# Side-chain substitutions in a minibinder against a DPANN acylphosphatase

Target, an acylphosphatase from the DPANN group: MAIKRVCMVLKGKVQGVFFRDFAKQNANKLGIVGYAKNLRNGDLEIVAQGEGGKVEEFMRLCKRGPIFAKVETVEANDEDIESEDEYEFFDIRYS

Starting design, an 82-residue minibinder: MSEAEEMKIYLRKILRSMKPEKLPLDDARDIRMFAADLPRDTEEWREVKKKMNEMASLIEQEDPALNDEIERVKQEIIALLA

Backbone model:
């Protein structure tokens, strides 16, 4: 099973709805490491690394978002992994 | 189920998971932003918004001595949402 890393930038009503908590809870259930970070422009940045199928499932959950989010656009890019141990947890990062 | 009732359930769940000693400044910002989107058509919702902003203000002081007060305000909000 291949390890995959994806960076997502989510646009819409994605801050102020506890999205980072939603992302962390689902990442922990799926074995995903990385982070969720509110950006100054109002967007949400999520980096997800894990088993490819689990990363795809995590991405689907994030595209839906928590109950009061409105995810309008998701820009997702695969990333090269220089070191698999760059992330040990799924973290909430702060700006 | 109404959107207001769904919002109460969601907010209670989130607040119950919060531990004052682990609430950074960004959580205060999220609390203020969520409070801004709450209904304002009842006195109950206005009081919830007021206390959420009070909770955020305490978190923003970044003072561990305030953790018990943050917990008390959190529990007051949860009680208003019951």
């Amino acid at each position: 099973m291949a390890i995959k890393r994806v960076c997502m930038v989510l646009k819409g009503k994605v801050q102020g709805v506890f999205f980072r908590d939603f992302a962390k809870q689902n990442a922990n259930k799926l074995g995903i490491v990385g982070y969720a970070k509110n950006l100054r422009n109002g967007d949400l940045e999520i980096v997800a690394q894990g088993e490819g199928g689990k990363v795809e499932e995590f991405m689907r959950l994030c595209k839906r978002g928590p109950i009061f989010a409105k995810v309008e656009t998701v820009e997702a890019n695969d990333e090269d992994i220089e070191s698999e141990d760059e992330y040990e947890f799924f973290d909430i990062r702060y700006s | 189920m109404s959107e207001a009732e769904e919002m109460k359930i969601y907010l209670r769940k989130i607040l119950r998971s919060m531990k004052p000693e682990k609430l950074p400044l960004d959580d205060a910002r999220d609390i203020r932003m969520f409070a801004a989107d709450l209904p304002r058509d009842t006195e109950e919702w206005r009081e919830v918004k007021k206390k959420m902003n009070e909770m955020a203000s305490l978190i923003e002081q970044e003072d561990p001595a305030l953790n018990d007060e943050i917990e008390r305000v959190k529990q007051e909000i949860i009680a208003l949402l019951a």

Two binder helices and their connecting loop cover a site around the target's Phe18. The target's Ile67 and Phe68 extend the hydrophobic surface, while its Lys13, Arg20, Asn38 and Tyr94 offer polar partners. All structures and outcomes here are computed predictions, not measurements.

Each step is compared with the baseline, the best design up to that point.

## 1. E6R

Glu6, in the binder's first helix, rests against the target's Ile67. With E6R the design ranks about the same, and the baseline stands. Arginine also leans on Ile67, suggesting that this contact uses the side chain's carbon stem and tolerates either charge.

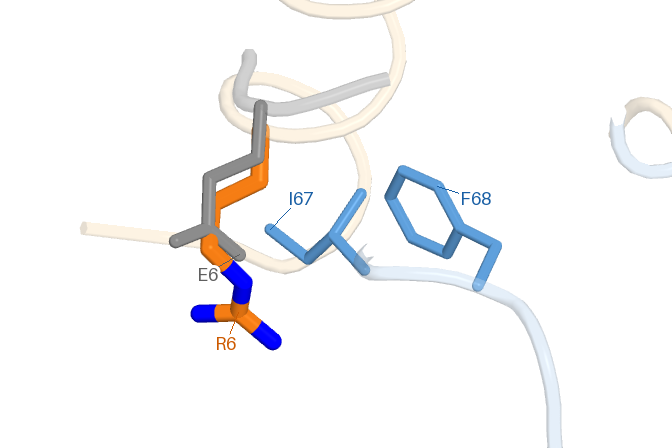
E6R beside the target's Ile67 and Phe68, with the old side chain gray, the new one orange and target residues blue. Only one of the repeated predictions is pictured each time, with dashes for its possible hydrogen bonds; the discussion ignores those that don't recur across predictions.

## 2. Y10V and D37E

The binder's Tyr10, in the first helix, hydrogen-bonds to the target's Val17 backbone and contacts its Phe18, Pro66, Ile67 and Phe68. Asp37, in the second helix, forms a salt bridge with the target's Lys13.

The pair ranks worse and is dropped. No reliable bound arrangement emerges. Valine lacks tyrosine's reach and hydroxyl, making it the likelier cause, though neither substitution is tested alone.

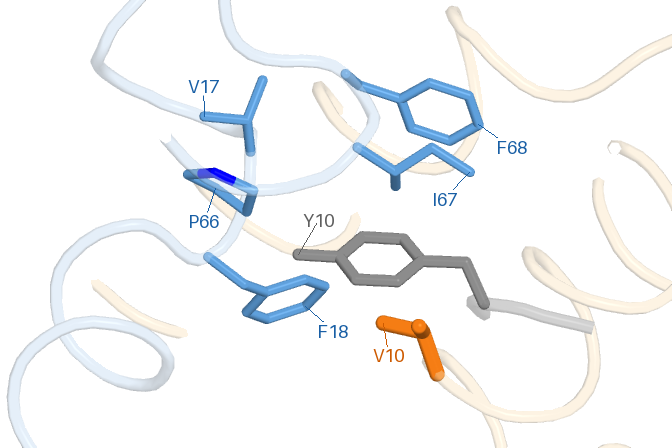
Y10V with the target's Val17, Phe18, Pro66, Ile67 and Phe68.

## 3. P24R

Pro24, in the binder's connecting loop, lies against the target's Tyr94. P24R is expected to help and enters the baseline.

Arginine keeps that contact, and the binder's Asp27 gains a hydrogen bond to Tyr94. Farther off, the binder's Lys13 now meets the target's Gln25, near the like-charged Lys29. Replacing the rigid proline may let the binder settle more favorably.

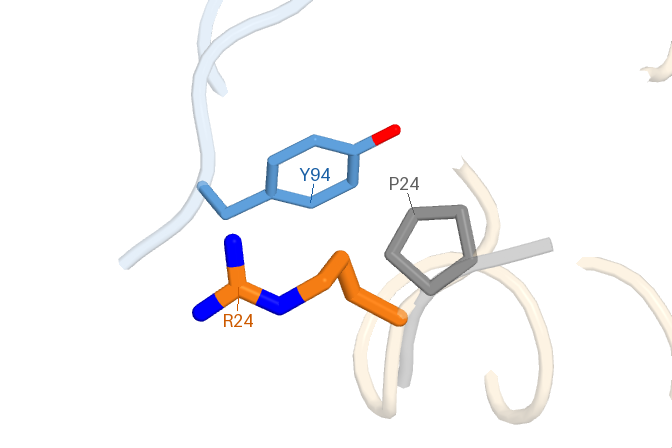
P24R next to the target's Tyr94.

## 4. D26E

In the binder's second helix, Asp26 pairs with the target's Arg20 and touches its Tyr94. D26E ranks higher and is carried forward.

Glutamate retains both contacts and adds hydrogen bonds to the target's Asn38 and Ser95 backbone. The extra methylene probably brings the carboxylate within reach of these partners.

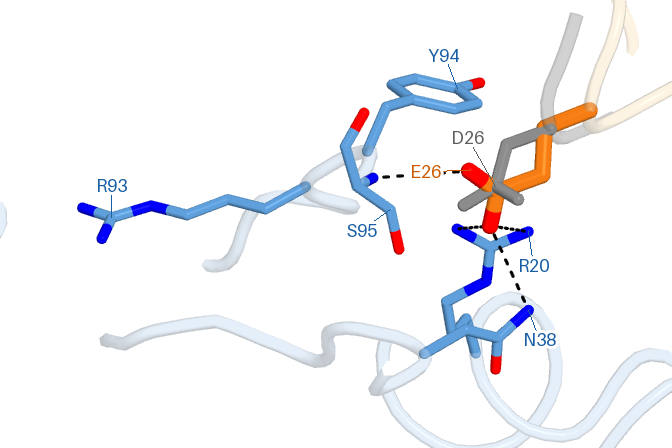
D26E among the target's Arg20, Asn38, Arg93, Tyr94 and Ser95.

## 5. M18F

The binder's loop residue Met18 sits against the target's Phe18. M18F leaves the ranking essentially unchanged, so methionine stays. The new ring meets the same target residue, and either hydrophobic side chain seems adequate.

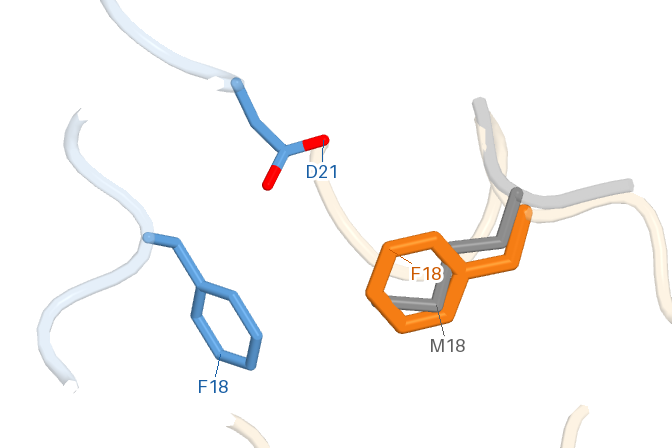
M18F near the target's Phe18 and Asp21.

## 6. L11V and F34H

Leu11, in the binder's first helix, only grazes the target's Phe18. Phe34, in the second, nestles against the target's Val17, Phe18 and Phe68. Together, L11V and F34H rank far lower, and neither is kept.

Valine makes no lasting target contact, and histidine loses Val17 while retaining both phenylalanines. New contacts from the binder's Glu6 to Ile67 and Tyr10 to Phe68 do not compensate. A polar ring may suit this hydrophobic patch poorly, but the shortened residue 11 could also contribute.

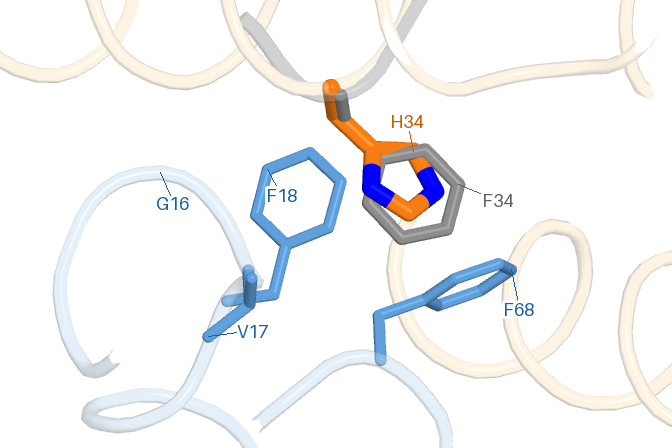
F34H with the target's Gly16, Val17, Phe18 and Phe68.

## 7. R24I

The binder's Arg24 lies against the target's Tyr94. R24I is expected to hurt considerably, so arginine remains. Isoleucine still touches Tyr94, and the contacts do not explain the drop. Like proline, it may fit this loop less well than a long, flexible, charged residue.

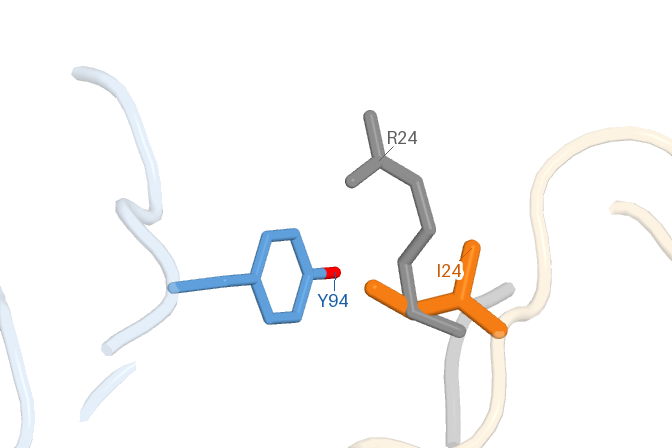
R24I beside the target's Tyr94.

## 8. K13E

Lys13, in the binder's first helix, contacts the target's Gln25 and sits near its positive Lys29. K13E ranks level with the baseline and is not adopted. Glutamate removes the like-charge pairing but only brushes Gln25, so a gain and a loss may cancel.

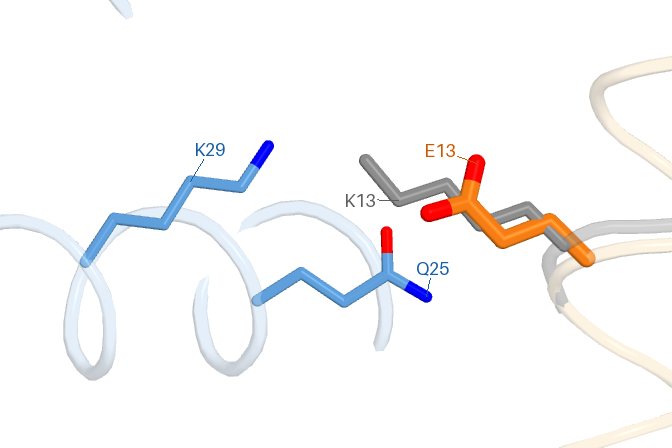
K13E with the target's Gln25 and Lys29.

## 9. F34W and D37P

The binder's Phe34 contacts the target's Val17, Phe18 and Phe68, while Asp37 bridges to the target's Lys13 and touches Phe68. This combination ranks far worse and is discarded.

The prediction finds no convincing complex. Tryptophan may crowd the patch, while proline removes the charge and can distort a helix. Their effects cannot be separated.

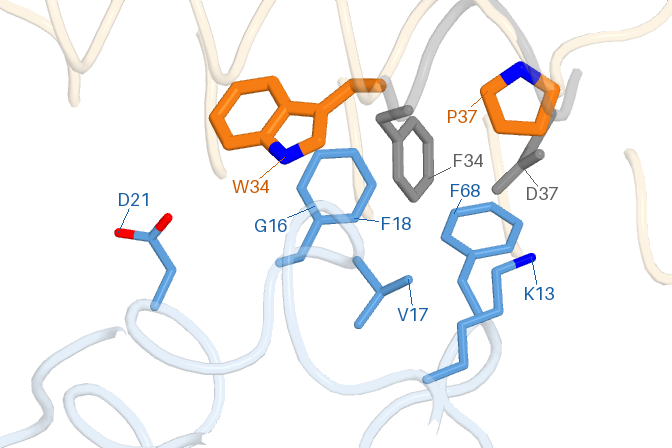
F34W and D37P with the target's Lys13, Gly16, Val17, Phe18, Asp21 and Phe68.

## 10. E3R and D37E

Glu3, early in the binder's first helix, skims the target's Ile67 and Phe68. The binder's Asp37 pairs with the target's Lys13 and touches Phe68. The design with E3R and D37E ranks better, and both join the baseline.

Arg3 settles against Ile67, while Glu37 preserves aspartate's contacts. Either longer side chain could account for the gain. Since Glu37 is tolerated here, suspicion for step 2 falls further on Y10V.

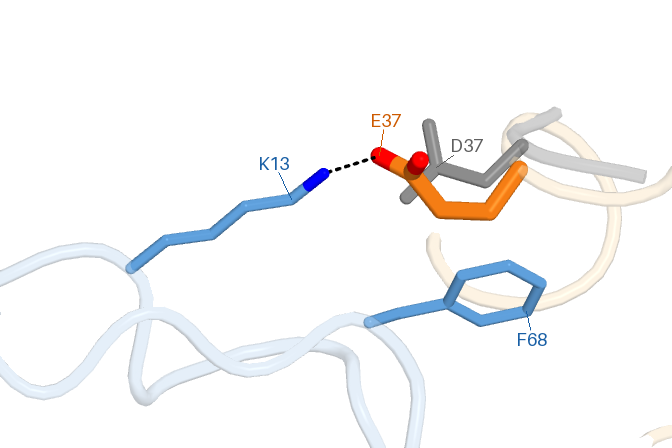
D37E with the target's Lys13 and Phe68.

## 11. E37G

The binder's Glu37 forms a salt bridge with the target's Lys13 and rests on its Phe68. E37G ranks lower, leaving glutamate in place.

Glycine holds neither contact, although the binder's Arg3 gains a hydrogen bond to the target's Ile67 backbone. The lost side chain probably matters, and glycine may also loosen the helix.

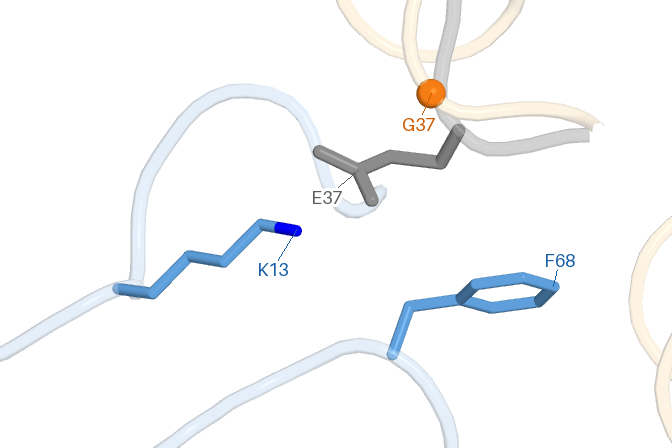
E37G near the target's Lys13 and Phe68.

## 12. I14Q

Ile14, in the binder's first helix, contacts the target's Phe18 and Asp21. I14Q is expected to hurt and is set aside.

Glutamine still meets Phe18 and hydrogen-bonds to the target's Gln25. However, the binder's Arg3, Tyr10 and Lys13 lose contact with the target's Ile67, Phe22 and Gln25, respectively. The new bond apparently comes at the cost of packing along the helix.

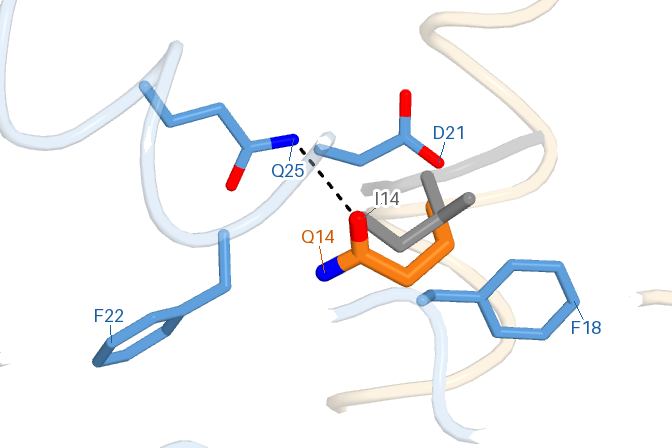
I14Q among the target's Phe18, Asp21, Phe22 and Gln25.

## 13. E26K

The binder's Glu26 pairs with the target's Arg20, hydrogen-bonds to its Asn38 and Ser95, and touches Tyr94. With E26K the design ranks much lower, so the baseline holds. No dependable binding geometry is predicted, plausibly because lysine faces Arg20 with a like charge and cannot accept those hydrogen bonds.

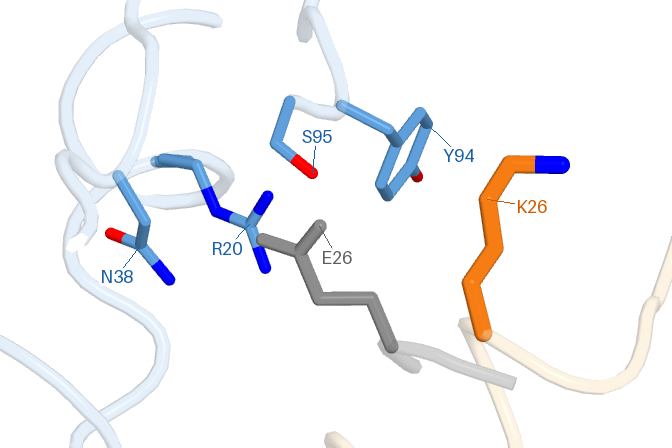
E26K with the target's Arg20, Asn38, Tyr94 and Ser95.

## 14. E26R

E26R replaces the same binder glutamate, which links the target's Arg20, Asn38, Tyr94 and Ser95. It ranks far worse and is not retained. Again the binder finds no well-defined placement. Both positive residues rank far below glutamate, pointing to charge as the cause.

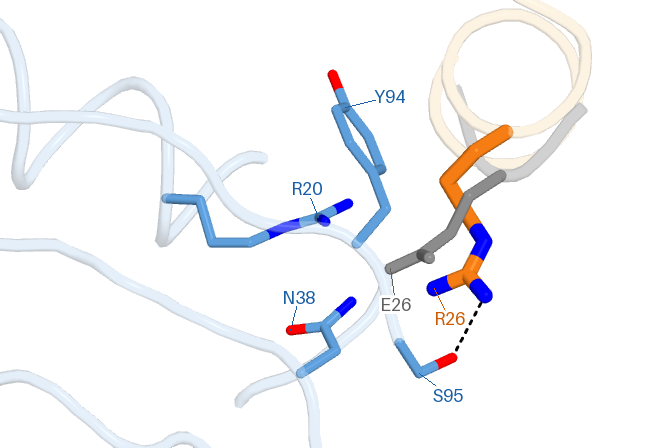
E26R with the target's Arg20, Asn38, Tyr94 and Ser95.

## 15. L11M

The binder's Leu11 makes only glancing contact with the target's Phe18. L11M ranks worse, and leucine stays. Methionine has no persistent target contact, but so small a loss hardly explains the result. Leucine may instead support the binder's own packing, which would also fit step 6.

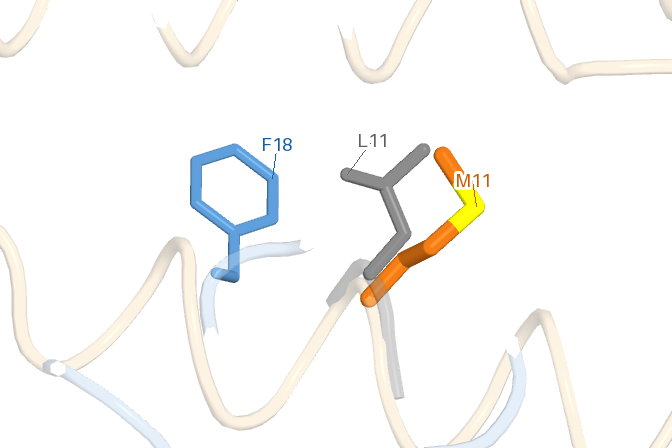
L11M near the target's Phe18.

## 16. K13S

The binder's Lys13 touches the target's Gln25, close to its Lys29. K13S ranks higher and becomes part of the baseline.

Serine hydrogen-bonds to Gln25 through both its hydroxyl and its backbone. Because K13E also removed the positive charge without helping, these bonds are the likelier source of the gain.

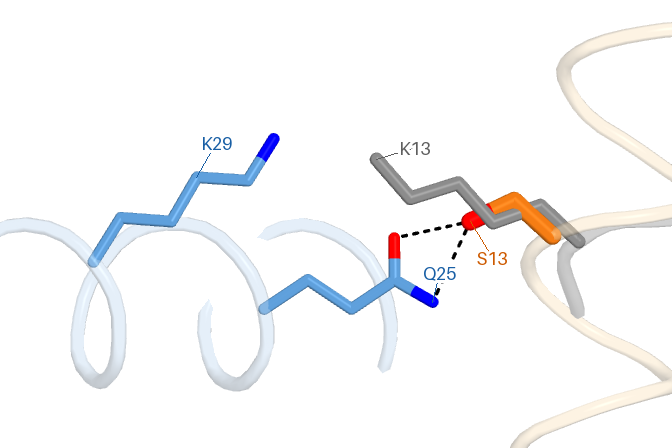
K13S with the target's Gln25 and Lys29.

## The resulting design

The best design overall comes from step 16 and carries E3R, K13S, P24R, D26E and D37E. It ranks far higher than the start, and its interface is predicted with confidence.

Final sequence: MSRAEEMKIYLRSILRSMKPEKLRLEDARDIRMFAAELPRDTEEWREVKKKMNEMASLIEQEDPALNDEIERVKQEIIALLA

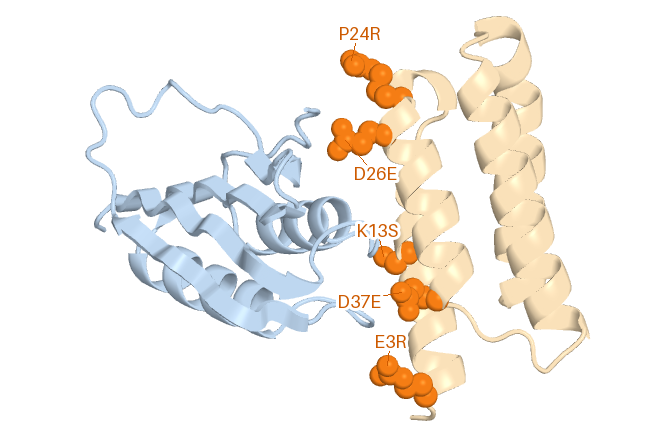
The whole final complex, with the target pale blue, the binder pale orange and side chains that differ from the start as orange spheres.

## What the predictions favor

The target's Phe18 and Phe68 call for hydrophobic cover. The binder's Tyr10, Ile14, Met18, Ile31 and Phe34 gather around Phe18, with Tyr10 also hydrogen-bonding to the target backbone, while Met7, Phe34 and Leu38 meet Phe68. The predictions favor keeping Tyr10 and Phe34, although both were changed only alongside other substitutions.

Acidic residues suit the target's positive charges. Glutamate at binder position 26 reaches Arg20, Asn38 and Ser95, and Asp30 also pairs with Arg20. An acid at binder position 37 serves the target's Lys13. At the edges, the binder does best with arginine at 24 against Tyr94 and serine at 13 against Gln25. Its Arg3, against Ile67, is favored only in combination with Glu37.

Binder positions 6 and 18 tolerate the alternatives tried. The predictions argue most strongly against a positive charge at 26 or isoleucine at 24, and also against glycine at 37, glutamine at 14 and replacing Leu11.